Designing a nanobody against an Indibacter alkaliphilus peptidase

A site built from strands and loops, with hydrocarbon side chains beside polar groups, poses a double problem. A binder gains by covering the hydrocarbon, but pays for any polar group that it takes out of water without supplying a partner. The target here was the peptidase S9 (prolyl oligopeptidase active site region) protein of Indibacter alkaliphilus, possibly just one domain of it, and the binder was a 112-residue nanobody.

Target sequence: MDKLYTLSDPQIAPDGKSILVVVAKPDTLTNKFKSSIHQVDIATQSSQQLTFDRVSVSSPKWSPSGTQMAFIAADAEKKSQIFVLTMAGGEAKQITNSPTGVLVFSWRPDGKMIAFSQFDEVANKKK

Starting nanobody: EVQLVESGGGLVQAGGSLRLSCVASGINIEHHLMAWYRQPPGNERDWVATIVGDIIAYADSVKGRFTVSRDNAKNTLYLQMNSLEPEDTATYYCWDFLANIWGQGTLVTVSS

Folding the sequences together gives this model.
Amino acid sequence: MDKLYTLSDPQIAPDGKSILVVVAKPDTLTNKFKSSIHQVDIATQSSQQLTFDRVSVSSPKWSPSGTQMAFIAADAEKKSQIFVLTMAGGEAKQITNSPTGVLVFSWRPDGKMIAFSQFDEVANKKK
Amino acid sequence: EVQLVESGGGLVQAGGSLRLSCVASGINIEHHLMAWYRQPPGNERDWVATIVGDIIAYADSVKGRFTVSRDNAKNTLYLQMNSLEPEDTATYYCWDFLANIWGQGTLVTVSS
Repeated sequence: MDKLYTLSDPQIAPDGKSILVVVAKPDTLTNKFKSSIHQVDIATQSSQQLTFDRVSVSSPKWSPSGTQMAFIAADAEKKSQIFVLTMAGGEAKQITNSPTGVLVFSWRPDGKMIAFSQFDEVANKKK
Repeated sequence: EVQLVESGGGLVQAGGSLRLSCVASGINIEHHLMAWYRQPPGNERDWVATIVGDIIAYADSVKGRFTVSRDNAKNTLYLQMNSLEPEDTATYYCWDFLANIWGQGTLVTVSS
């Protein structure tokens, strides 16, 4: 029993049958939270962890078809980027290479593109 | 000790209403993914409803008749059951995802 875990950012799937949630657990060595994204099947109550070996993840969003999930996580240079994971299987793939880090994003309704914003680098970068 | 305790079950006529309560102790259920399940006599447990954050989902068989709510101050999950039918007869259980615990159940009997 883990009374230190928290849940946030629930996202119901387009078909209404499962929910993505961010599960955060305190890391007592660093006094920081570590988080992962889980898919919970509403009917069976079974769950599956979708992200592994990351310090933190945030902002999970289903693609409109429900076949993919996008989320924010740090790249090797500790900049926030968007990763996409195919729900059928496979590893999450980084799809942005923002030099300043991604702030927010959304799927286009047809599921073919993602719009995002990032911090300005030196002078205002207009989007 | 972590516990979930259901109450509010009983005998009711078809078309009637009941409100079930699930009181949690030893954990704070605010923001938890929680669910109601029911087990009809001689059958397996069936999912009834789930709540997490602002998301509430219902099984098709209860949509429009059952409502889930949560009172964080009382650390309690509720199931409001309206327009009850004999097929709703079951022992009702609440469940918490993170703690992975069930309550003992509360029996609802709907007479025709």

All structures and binding outcomes described here were computed, and none was measured. Residues are numbered sequentially along each chain, without an antibody numbering scheme. Each variant was made from the best design so far, called the reference, and compared with it. The first reference was the starting nanobody, which could not be placed reliably on the target.

1. F97D, in CDR3, made for a worse predicted binder. An aromatic ring gave way to a short carboxylate, which is costly to remove from water. Neither design had a dependable pose, however, so no particular contact could be blamed.

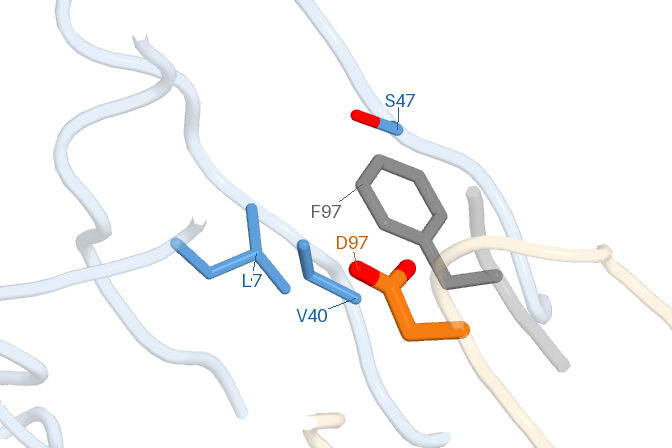
F97D is shown with the old side chain in gray, the new one in orange, and target Leu7, Val40 and Ser47 in blue. The close-ups each come from a single predicted structure, whose polar contacts are dashed; some don't hold up in repeat predictions, and the text doesn't count them.

2. Swapped into the reference, the CDR2 mutation I55T impaired predicted binding. Threonine kept the branched shape of isoleucine but was smaller and more polar. Lost hydrophobic surface may have mattered, though the binding geometry remained uncertain.

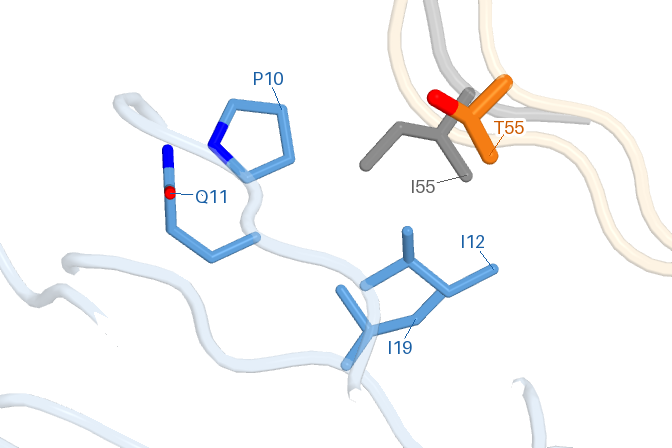
I55T is shown with target Pro10, Gln11, Ile12 and Ile19.

3. The A99S variant was predicted to bind about as strongly as the reference. It added a hydroxyl to a small CDR3 side chain without producing a trustworthy pose, and Ala99 was retained.

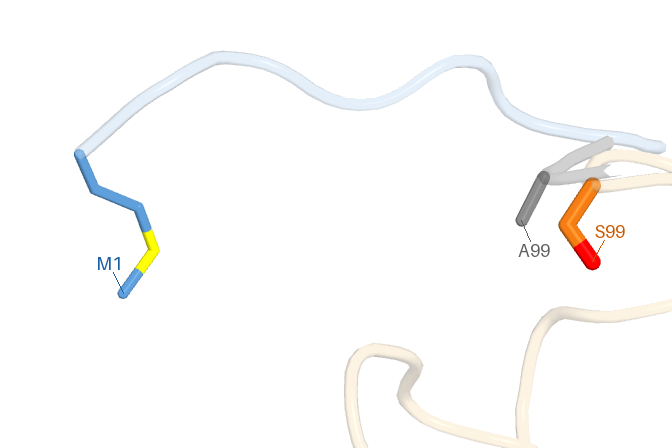
A99S is shown with target Met1.

4. Set against the reference, I55Q was inferior in computed binding. Again no contacts could be assigned. A long polar side chain had now fared like a short one, suggesting that this CDR2 position preferred hydrocarbon.

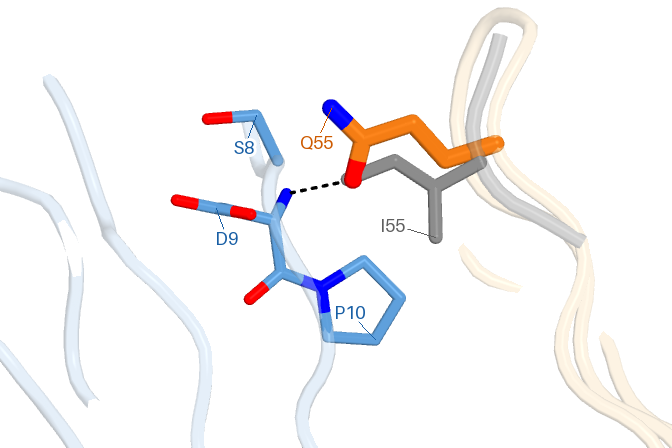
I55Q is shown with target Ser8, Asp9 and Pro10, the old binder laid onto the new pose.

5. Under A57N, predicted affinity moved downward. A methyl group in CDR2 became a larger, polar amide. Without a settled pose, the effects of size and polarity could not be separated.

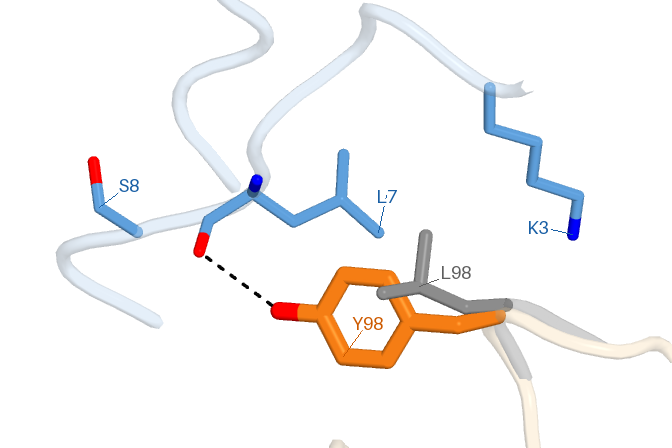
L98Y is shown with target Lys3, Leu7 and Ser8, the old binder laid onto the new pose.

6. L98Y, which was tried just before A57N, also made for a worse predicted binder. A bulky phenol replaced an aliphatic side chain in CDR3, and the placement remained too uncertain to explain the loss. The starting nanobody was still the reference.

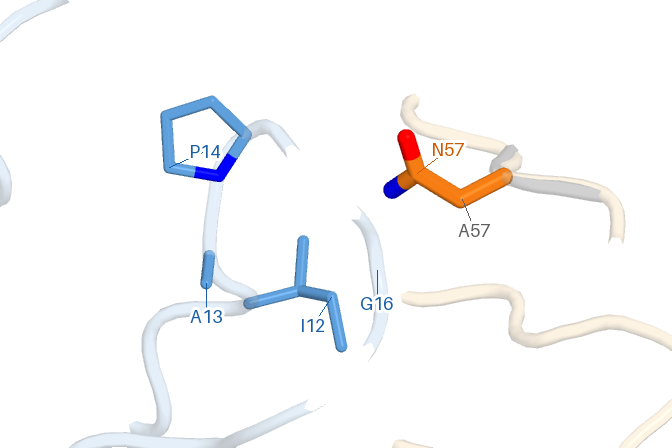
A57N is shown with target Ile12, Ala13, Pro14 and Gly16, the old binder laid onto the new pose.

7. Introduced into the reference, F97Y boosted predicted binding and was carried forward. A credible pose emerged, with binder Tyr97 resting against target Leu7, Val40 and Ser47, all in strands. The only addition was a hydroxyl, which plausibly suited a patch where hydrophobic side chains met a polar one.

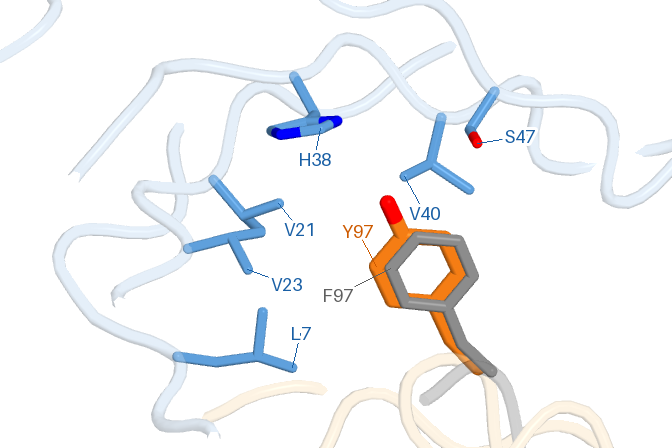
F97Y is shown with target Leu7, Val21, Val23, His38, Val40 and Ser47.

8. The L98M variant was expected to bind less strongly than the new reference. Binder Leu98 had lain against target Tyr5 and Leu7, whereas methionine left the pose unresolved. Both are hydrophobic, so the branched, less flexible shape of leucine probably mattered.

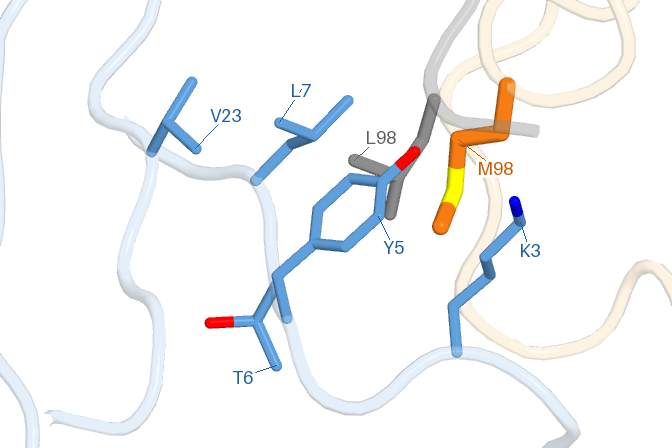
L98M is shown with target Lys3, Tyr5, Thr6, Leu7 and Val23.

9. Compared with the reference, Y97K was far inferior in predicted binding. The ring that had covered target Leu7, Val40 and Ser47 was gone, as was any reliable placement. Together with the aspartate result, this suggested that charge of either sign was unwelcome at binder position 97.

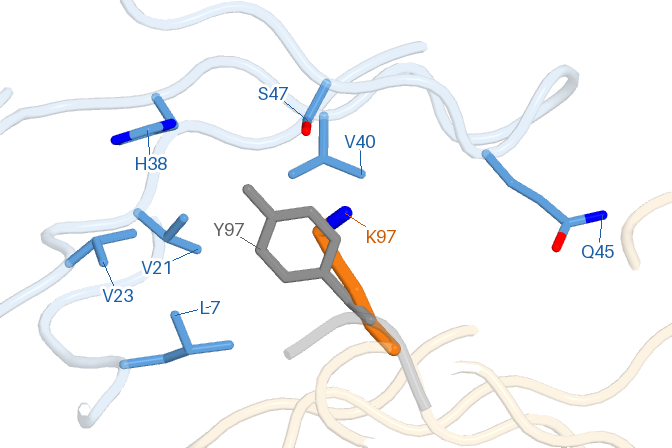
Y97K is shown with target Leu7, Val21, Val23, His38, Val40, Gln45 and Ser47.

10. With L98R, computed affinity fell. The leucine contacts with target Tyr5 and Leu7 gave way to an uncertain pose. A long, charged side chain was presumably a poor substitute beside these largely nonpolar groups.

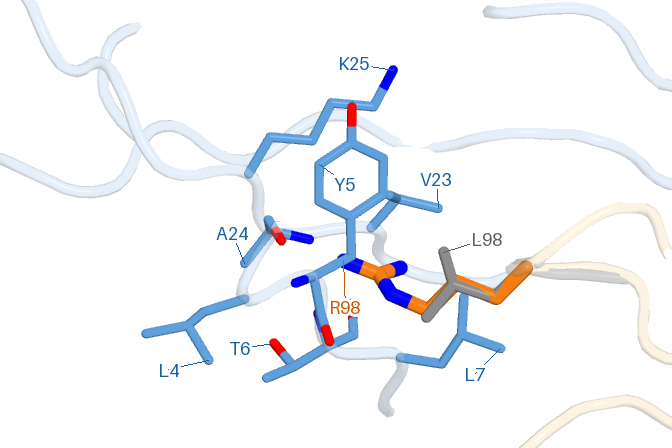
L98R is shown on the earlier design's pose, with target residues including Tyr5, Leu7 and Val23.

11. L98F made for a weaker binder in the prediction. Phenylalanine might have been expected to suit target Tyr5 and Leu7, the partners of the leucine, but no dependable arrangement was found. As with tyrosine at this position, an aromatic ring apparently could not stand in for leucine.

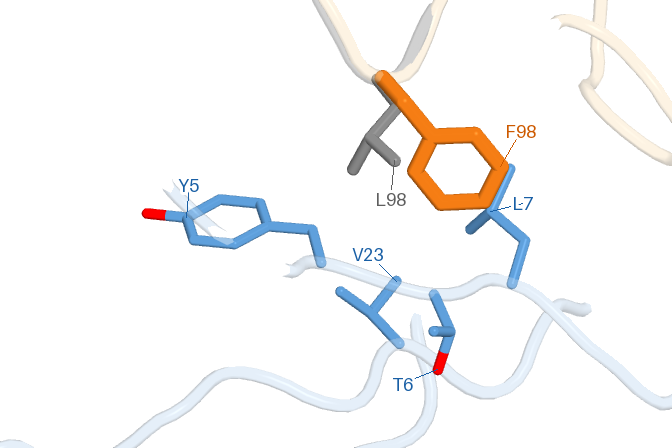
L98F is shown on the earlier design's pose, with target Tyr5, Thr6, Leu7 and Val23.

12. Swapped into CDR1, L33Y improved predicted binding and joined Tyr97 in the reference. Binder Leu33 had touched target Val40, while Tyr33 kept that contact and also reached Ile19. The larger ring probably helped by covering more of the hydrophobic strand surface.

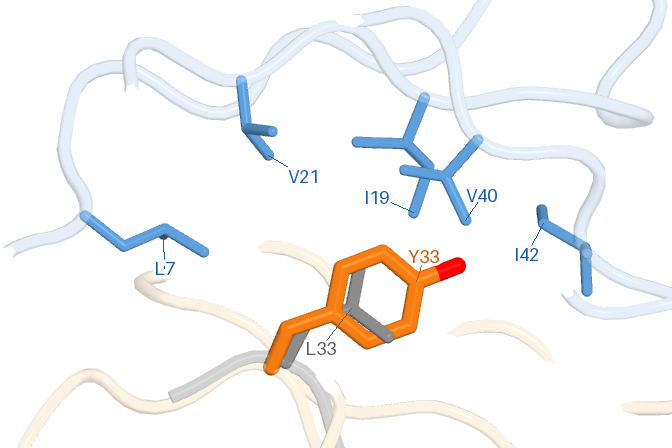
L33Y is shown with target Leu7, Ile19, Val21, Val40 and Ile42.

13. The V52I variant was predicted to bind far less strongly than the reference. Val52, in CDR2, had nestled against target Pro10 and Ile19. With just one extra methylene group the nanobody could no longer be placed with confidence, suggesting a close fit with little spare room.

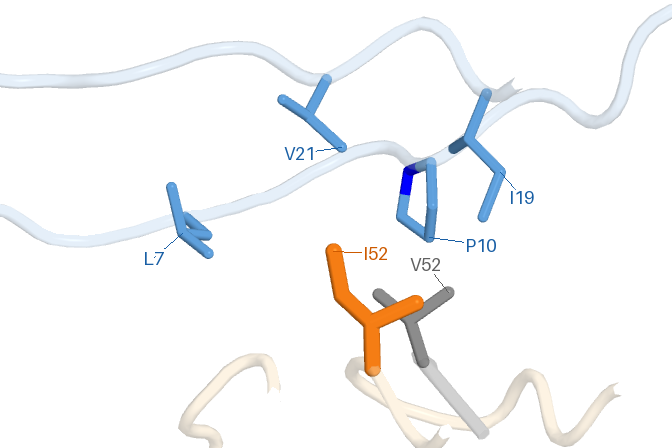
V52I is shown with target Leu7, Pro10, Ile19 and Val21.

14. Set against the reference, Y97L was inferior in modelled binding. In this reference, binder Tyr97 contacted target Leu7, Val40 and Ser47 and also hydrogen-bonded to Ser47. Leucine could supply neither that bond nor a flat ring, and its pose was uncertain, so the cause of the loss stayed open.

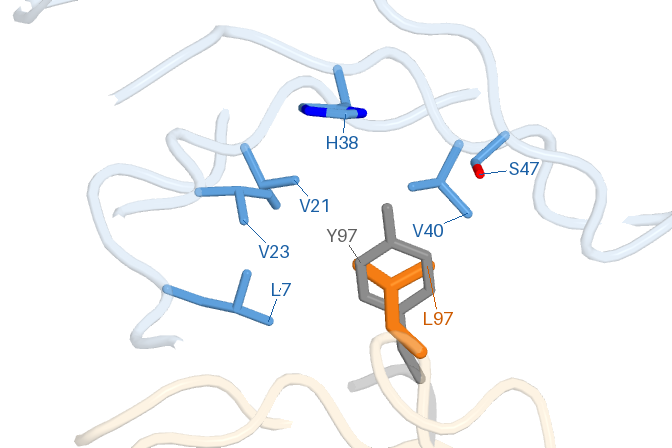
Y97L is shown with target Leu7, Val21, Val23, His38, Val40 and Ser47.

15. Under Y97V, predicted affinity rose sharply, and the variant became the reference. The pose shifted, and binder Val97 met target Gln45 in place of Leu7, Val40 and Ser47, while binder Trp102 lost its contact with Gln45. In CDR1, His31 gained a backbone-to-backbone hydrogen bond with target Leu7, and His32 gained hydrogen bonds to the backbone and side chain of target Tyr5. The improvement probably came from this reseating, which compact, beta-branched valine may have allowed where the longer leucine did not. The tyrosine's hydrogen bond to target Ser47 was therefore dispensable, and the mutated residue's own contacts were a poor guide to its effect.

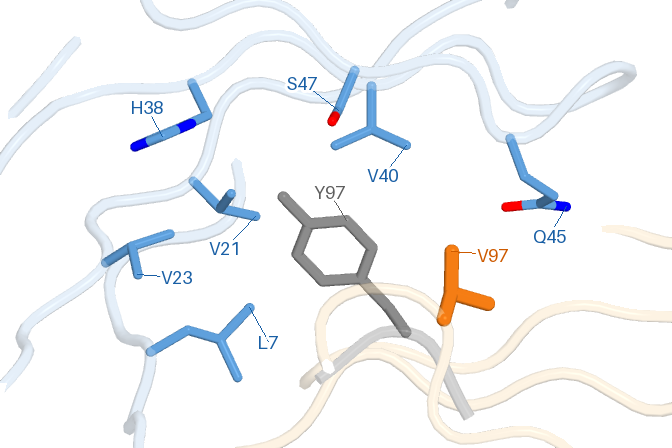
Y97V is shown with target Leu7, Val21, Val23, His38, Val40, Gln45 and Ser47.

16. A57Y made for a far worse predicted binder. The tyrosine kept the alanine's contact with target Ile42 and added Ile12, but nearby binder Ile55 lost its hold on target Gln11, Ile12 and Ile19. The large ring seemed to win its contact by displacing a more useful neighbor. A need for a small residue here would also fit the asparagine result.

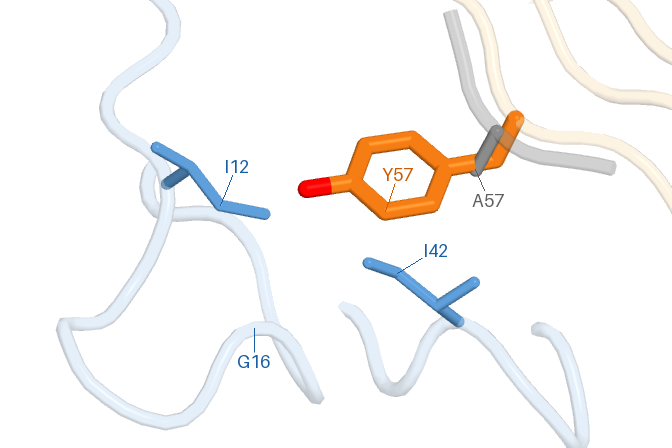
A57Y is shown with target Ile12, Gly16 and Ile42.

17. Placed in the reference, L98P severely impaired predicted binding. Binder Leu98 had leaned on target Tyr5, and the proline variant had no well-defined pose. Proline restricts the backbone and lacks an amide hydrogen, so it may have distorted CDR3 besides removing that contact.

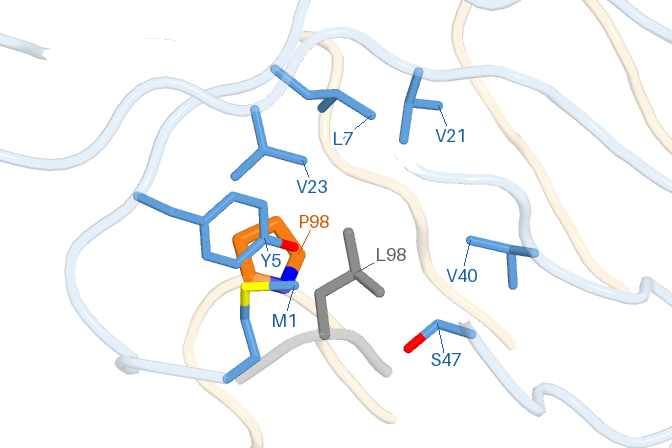
L98P is shown on the earlier design's pose, with target residues including Tyr5, Leu7 and Val23.

18. The I55L variant was computed to bind far more weakly than the reference. Leucine still touched target Pro10, Ile12 and Ile19 but no longer Gln11, while binder His31 gained a contact with target Thr6. These modest changes did not readily explain so large a drop. Since the two side chains are isomers, the position seemed to depend on isoleucine's shape as well as its hydrophobicity.

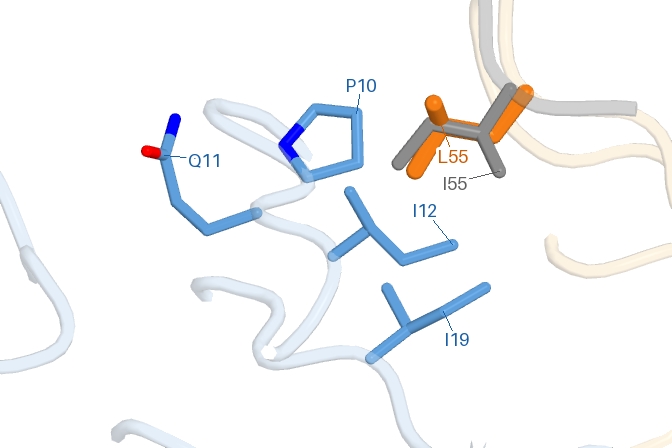
I55L is shown with target Pro10, Gln11, Ile12 and Ile19.

19. Compared with the reference, T50L was inferior in predicted binding. Thr50, in CDR2, had hydrogen-bonded to target Gln45, whereas leucine lay against target Ile42. Binder Tyr33 gained packing against Gln45, and binder Val97 lost it. The new contacts apparently did not repay the loss of a polar partner for the glutamine amide.

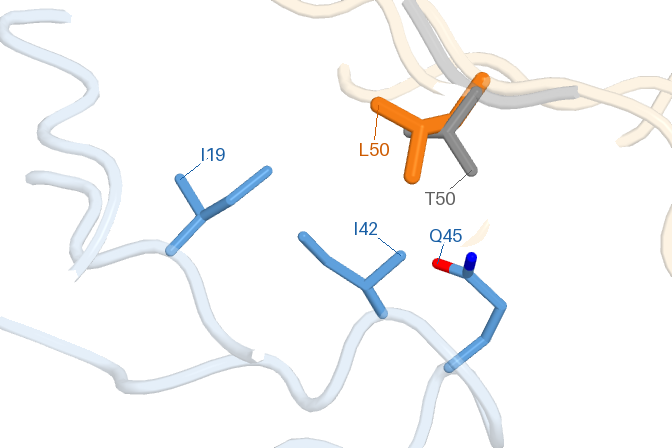
T50L is shown with target Ile19, Ile42 and Gln45.

The best design overall was variant 15, which differed from the start by L33Y+F97V. Its predicted binding was far better than that of the starting nanobody, although confidence in the modelled interface was only moderate.

Final nanobody: EVQLVESGGGLVQAGGSLRLSCVASGINIEHHYMAWYRQPPGNERDWVATIVGDIIAYADSVKGRFTVSRDNAKNTLYLQMNSLEPEDTATYYCWDVLANIWGQGTLVTVSS

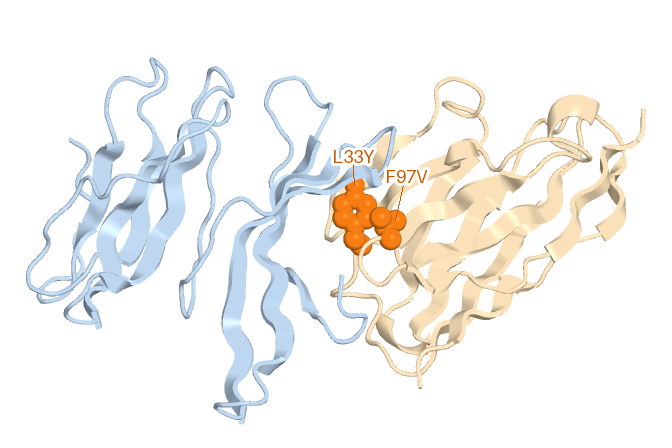
The whole final complex is shown with the target in pale blue, the binder in pale orange and the L33Y+F97V side chains as orange spheres.

The predictions favored a binder that covered the target's hydrophobic surface with closely fitted side chains. In CDR2, this meant compact Val52 against target Leu7, Pro10 and Ile19, beta-branched Ile55 against the Pro10 to Ile12 loop and Ile19, and small Ala57 against Ile42. Aromatic bulk suited binder Tyr33, over target Ile19 and Val40, and framework Trp47 covered target Ile42 and Ala43.

The favored pose also surrounded two polar target residues. Target Tyr5 formed hydrogen bonds with binder His32, Asp96 and the Tyr33 backbone, with Leu98 and Ala99 alongside and the backbone bond from binder His31 to target Leu7 nearby. Target Gln45 formed hydrogen bonds with binder Tyr33 and Thr50, and was flanked by binder Tyr37, Trp95 and Val97. Several of these positions were never mutated, so their importance rested on the modelled structure alone.

Among the residues tried, the predictions preferred valine at binder position 97, leucine at 98 and hydrogen-bonding threonine at 50. They disfavored charge at 97 or 98, rings at 98, polar side chains at 55 and added bulk at 52 or 57. Even conservative hydrophobic exchanges at 52, 55 and 98 lowered predicted binding, suggesting that shape mattered there as well as chemical class.